# Side-chain changes in a nanobody directed at a PemK-like protein

The target is a PemK-like protein: MTLSPGQIVLVDWRDALPKEPNRRRPAIVVEDADLFDPAYPNVILVPLTDDPGLAIPDLCVDIQPSAENGCSKPCFALAHHVTTTSKHRITVTGSHVSASQLSQIRHRIALAIGLD

The starting nanobody, numbered sequentially along its chain, is: QVQLQESGGGLVQAGGSLRLSCAASGHTSNLLAMGWFRQAPGKEREFVGAIVLSSDIISYADSVKDRFTISRDNAKNTVYLEMNNLKPEDTAVYYCAAAGEDGGIVFAPEDYDYWGQGTQVTVSS

A model of the two together, with the target as the first chain:
Amino acid sequence: MTLSPGQIVLVDWRDALPKEPNRRRPAIVVEDADLFDPAYPNVILVPLTDDPGLAIPDLCVDIQPSAENGCSKPCFALAHHVTTTSKHRITVTGSHVSASQLSQIRHRIALAIGLD
Amino acid sequence: QVQLQESGGGLVQAGGSLRLSCAASGHTSNLLAMGWFRQAPGKEREFVGAIVLSSDIISYADSVKDRFTISRDNAKNTVYLEMNNLKPEDTAVYYCAAAGEDGGIVFAPEDYDYWGQGTQVTVSS
């Protein structure tokens, strides 16, 4: 599977419990692709949500619907929720945030962890 | 509370064209998006394209992007999939789907609450 920075993926956060209905949740690939062997088992992600109650204005990036990102309503990239997960839990998409949005998300991650 | 009816499938020669229709009925005012998915035998259901109903923003899978066109007729609550330059790999059952209040990402099948019965498209070489 080929992953690129700014790509939107679907993440299966479900426990291994059978019969629990879950939806895969969208996330944005934020790692520097040049730092990781393609065989490395994990990926660094920022969740994408439509819940404004999770958004902290200085730590999120607004993502408006576009043909490129596939959002059906306004969304927020939650840079302060930056996380890692196994590549086995993700499904790639052809959808991306813009290069400007990716840069903004990376800047918010830096702020959230005390850089800058 | 939403019913979806596909039509327009069939057998077509490679390089040919088909137009699929999806008529939505019932409680359609709350729909966020309508989309098309397809499933070939032994394969998982895959995204083809979708339209966000509030903005008319249309997204396509990369594999169909320059060959397929989505449009709609608001007066008839109908979404169309125009398929041109068809290839044998386009052979599949095509499903119409609609996302209600829980919609978020048009390419995720689990974000769609309502599904049609499917229509077969067969592209012969």

All structures and binding changes here come from a computational model that predicts and scores interfaces; none is measured.

## D102E

Changing CDR3 by D102E leaves predicted affinity about the same. Binder D102 only grazes target R23, whereas the longer glutamate forms a salt bridge with it. A backbone hydrogen bond to target K73 also shifts from binder G103 to E102. The added charge pair brings no evident benefit, and the starting design remains the current lead.

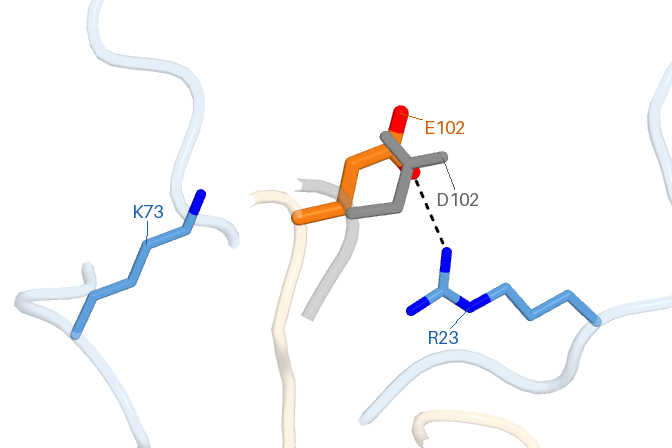
D102E beside target R23 and K73, with the old side chain gray, the new one orange and target residues blue. The close-ups each come from a single predicted structure, whose polar contacts are dashed; the description keeps to bonds found in a majority of the models.

## I57K

With I57K in CDR2, the modelled interface deteriorates sharply. The isoleucine rests against target loop residues P65, S66 and A67, while the lysine variant cannot be placed reliably. A flexible, charged side chain probably suits this uncharged patch poorly.

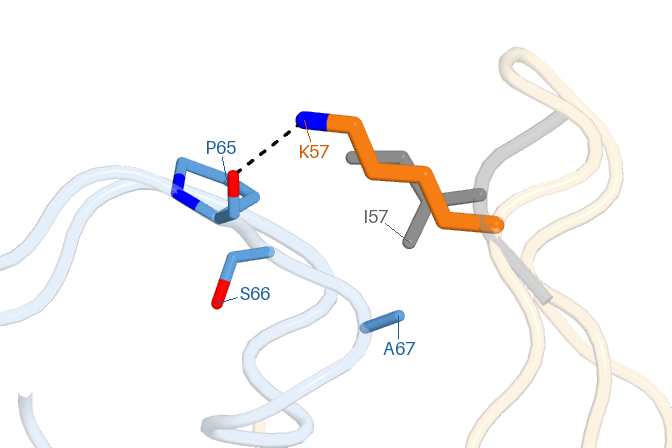
I57K with target P65, S66 and A67.

## D111L

The predicted effect of D111L in CDR3 is neutral. The aspartate's salt bridge to target R23 disappears, as does the packing of binder E110 against that arginine, and the leucine merely brushes target L10 and R24. This salt bridge appears dispensable, but the change is not kept.

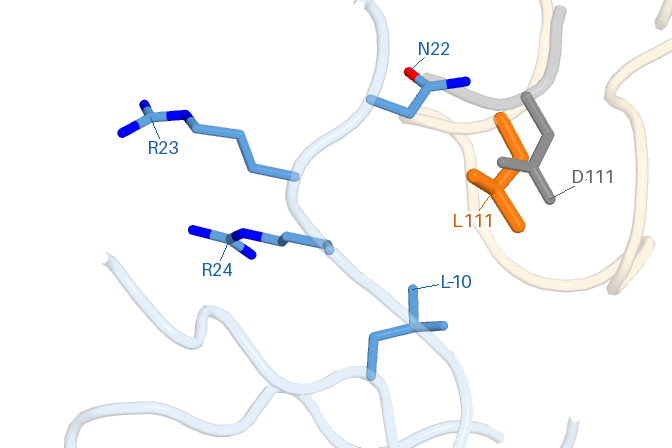
D111L with target L10, N22, R23 and R24.

## V52S/F107Y

The V52S/F107Y variant is inferior by the score. In the current lead, V52 of CDR2 contacts target S72, and F107 of CDR3 lies across target I8, L10, G70, T93 and S95. Both changes add a hydroxyl to a nonpolar side chain, which may disturb packing, but the variant's binding geometry is uncertain and neither can be blamed individually.

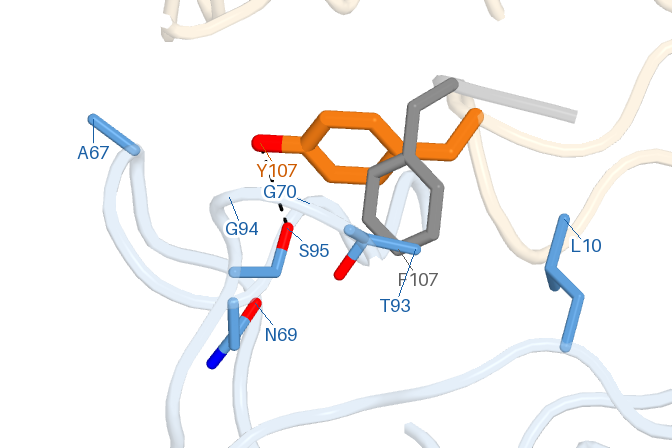
F107Y amid target residues including L10, G70, T93 and S95.

## V106W

Predicted affinity is much lower for V106W. This CDR3 valine sits against target G70, and their backbones share a hydrogen bond. No dependable arrangement emerges for the variant; plausibly, tryptophan is too bulky where the two main chains approach so closely.

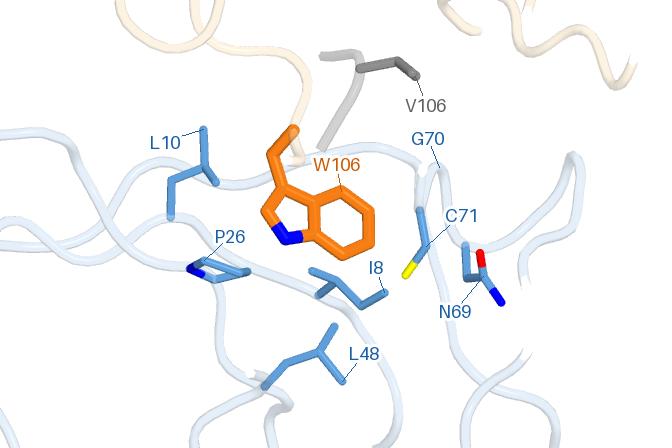
V106W laid onto the earlier design's pose, near target residues including L10, P26, G70 and C71.

## D102Q

D102Q leaves the score essentially level. As with glutamate, the backbone at binder position 102 takes over the hydrogen bond from G103 to target K73, but glutamine forms no salt bridge. Since acidic and neutral residues fare alike, charge here seems to matter little.

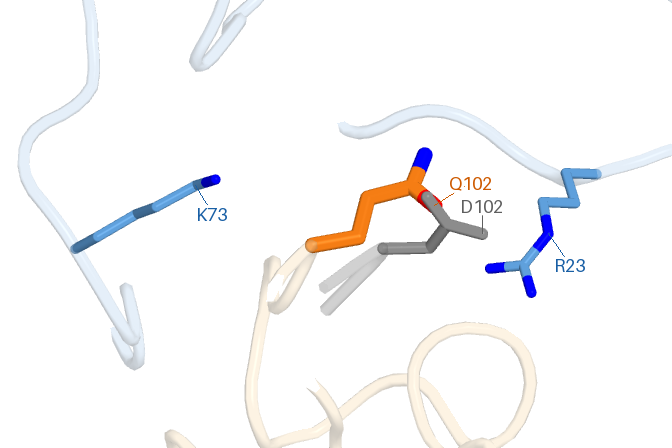
D102Q with target R23 and K73.

## I57E

I57E has a negative predicted effect. Glutamate keeps contact with target S66 and hydrogen-bonds to the backbone of A67, but gives up the isoleucine's packing against P65 and A67. With both charges now disfavored, the likely cost is the loss of nonpolar contact with this target loop.

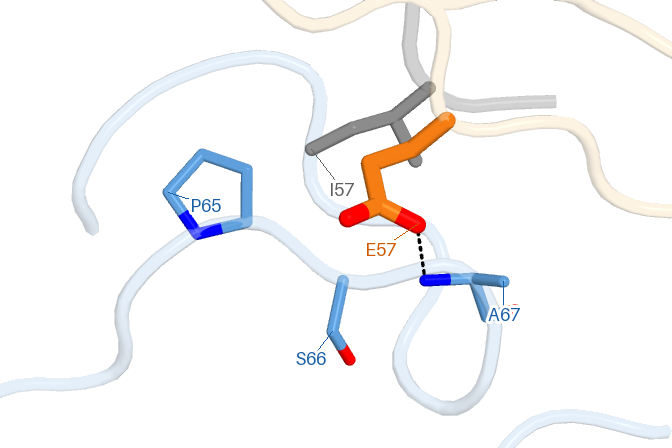
I57E with target P65, S66 and A67.

## F107P

The modelled interface deteriorates with F107P. The variant's placement is unresolved, but proline is unlikely to cover the surface that phenylalanine spans, from target I8 and L10 to T93 and S95. It may also constrain the backbone beside binder V106.

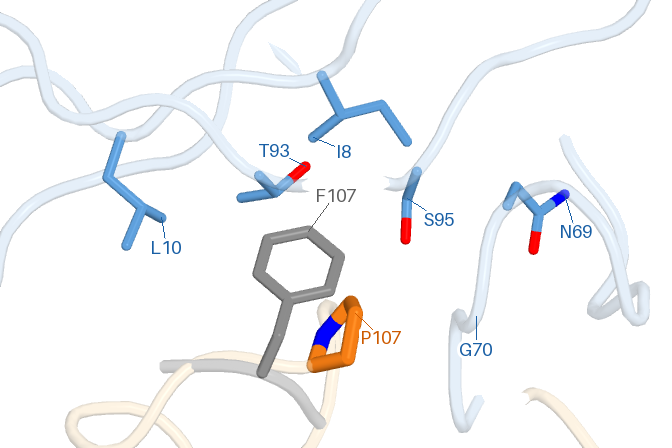
F107P with target I8, L10, N69, G70, T93 and S95.

## L32E/V106A

L32E/V106A is far inferior by the score, so the starting design is still the current lead. L32 in CDR1 originally leans on target K73, and V106 on target G70. Although glutamate might in principle pair with that lysine, the model finds no trustworthy complex. Lost nonpolar packing at either position could be responsible.

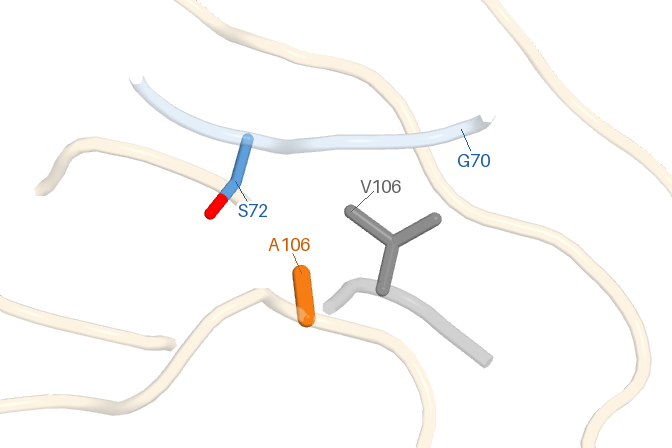
V106A with target G70 and S72.

## G104K

Predicted affinity is higher with G104K in CDR3, and this variant becomes the current lead. Glycine offers only backbone hydrogen bonds to target S72. Lysine preserves these and adds packing against target P26, T49, D50 and C75. No salt bridge appears in this model, suggesting that the gain comes mainly from filling space that glycine leaves empty.

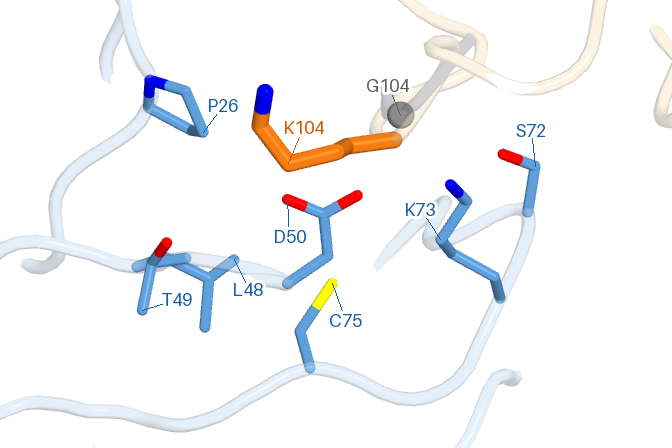
G104K among target residues including P26, T49, D50, S72 and C75.

## G103E/V106I

Adding G103E/V106I has a strongly negative predicted effect. In the current lead, the backbone of binder G103 bonds to target S72, and that of V106 to target G70. The variant has no reliable structure to compare. Either a side chain at the glycine or extra bulk at the valine might disrupt this closely fitted stretch of CDR3.

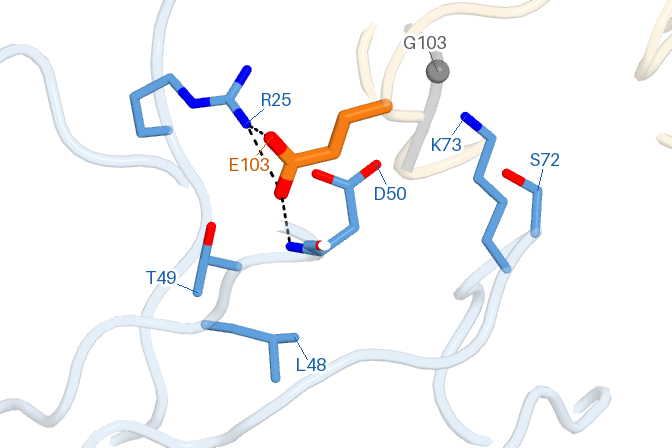
G103E near target residues including R25, D50, S72 and K73.

## I105F

With I105F in CDR3, predicted affinity is effectively unchanged. Phenylalanine retains the isoleucine's contacts with target P26 and C71 and also reaches L48 and C75. Meanwhile, binder K104 loses its packing against target P26 and C75 and gains a salt bridge to D50. These gains and losses may cancel, and the current lead keeps I105.

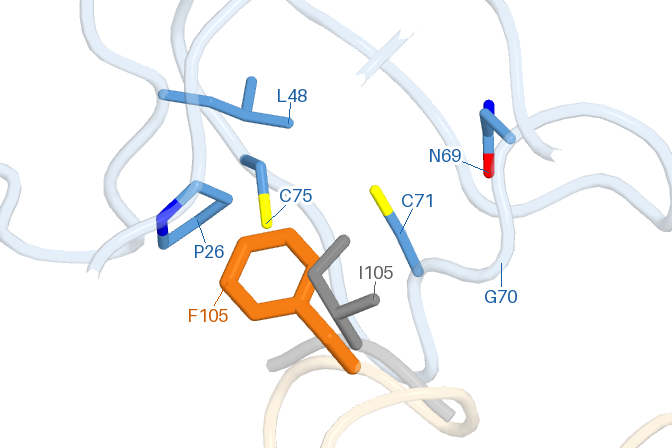
I105F with target residues including P26, L48, C71 and C75.

## V52I

V52I scores on a par with the current lead and is not adopted. Either side chain rests on target S72. Binder V106 gains contact with that serine while K104 loses contact with target C75, so the extra carbon seems to be accommodated without net advantage.

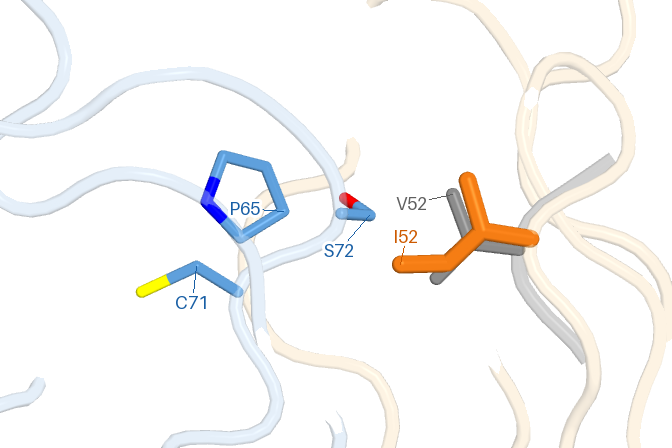
V52I with target P65, C71 and S72.

## A33S/E110I

The modelled interface deteriorates severely with A33S/E110I. A33 in CDR1 scarcely meets target S72, whereas E110 in CDR3 packs against and hydrogen-bonds to target R23 and R24, forming a salt bridge with the latter. Removing an acid from this basic loop is the more obvious suspect, but the changes are not separated and the variant cannot be positioned with confidence.

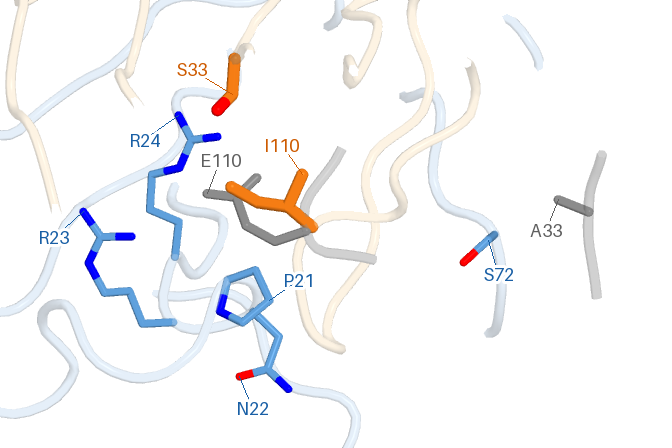
E110I and A33S with target P21, N22, R23, R24 and S72.

## A33V/I105F

A33V/I105F is superior by the score, and both changes join G104K in the current lead. F105 again adds target L48 and C75 to its contacts, and binder K104 again pairs with target D50. V33, like alanine, hardly reaches target S72, though binder L32 now packs there. Because I105F alone is neutral, A33V appears to contribute, independently or together with F105. The contacts do not clearly explain how.

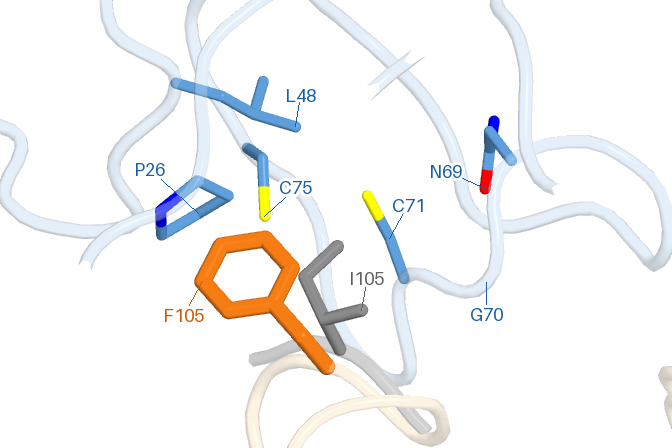
I105F in the A33V/I105F variant, with target residues including P26, L48, C71 and C75.

## K104Y

The modelled interface improves with K104Y, which is carried forward. Tyrosine gives up the salt bridge to target D50 but still packs against that residue and keeps the backbone bonds to S72. It adds contacts with target P26, L48, T49, K73 and C75, along with hydrogen bonds to R25 and the backbone of L48.

Binder F105 also shifts, leaving target L48 and gaining I8, L10 and G70, while binder L32 and G103 lose their contacts with target S72. The progression from glycine through lysine to tyrosine suggests that this site rewards filling and hydrogen bonding more than positive charge.

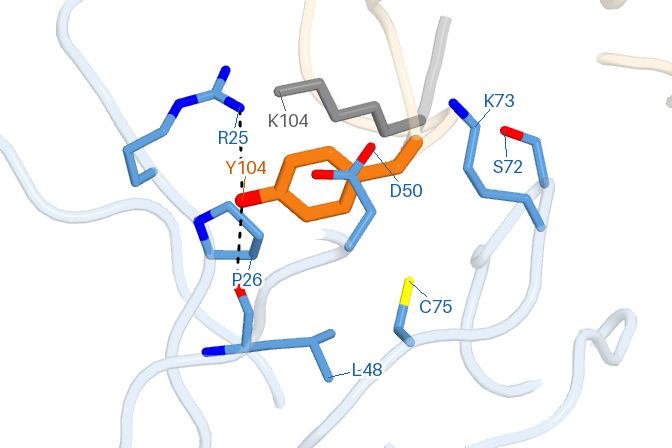
K104Y with target R25, P26, L48, D50, S72, K73 and C75.

## A33V/G104Y/I105F and what the target favors

The best design combines A33V/G104Y/I105F. Its predicted affinity is far higher than that of the starting nanobody, and its interface is modelled with confidence.

Its sequence is: QVQLQESGGGLVQAGGSLRLSCAASGHTSNLLVMGWFRQAPGKEREFVGAIVLSSDIISYADSVKDRFTISRDNAKNTVYLEMNNLKPEDTAVYYCAAAGEDGYFVFAPEDYDYWGQGTQVTVSS

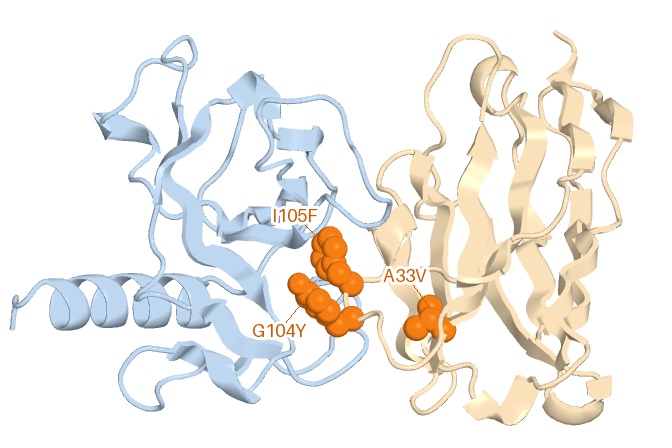
The whole final complex, with the target pale blue, the binder pale orange and the side chains of A33V/G104Y/I105F as orange spheres.

The predictions favor an interface carried by binder positions 104 to 107, with backbone hydrogen bonds to target S72 and G70. Position 104 does best with tyrosine, whose ring and hydroxyl suit the mixed surface around target R25, P26 and L48. Position 105 accepts isoleucine or phenylalanine, the latter bringing a gain when accompanied by V33. Valine is preferred at 106, and phenylalanine at 107, facing target T93 and S95.

Around this core, the predictions favor nonpolar isoleucine at 57 against target P65 to A67, valine or isoleucine at 52, and probably an acid at 110 opposite target R24. Salt bridges from binder positions 102 and 111 make little difference. The clearest things to avoid are charge at 57, tryptophan at 106 and proline at 107. More polar replacements at 32, 33, 52, 103 and 107, other changes at 106, and loss of the acid at 110 also warrant caution, although that evidence comes only from paired changes.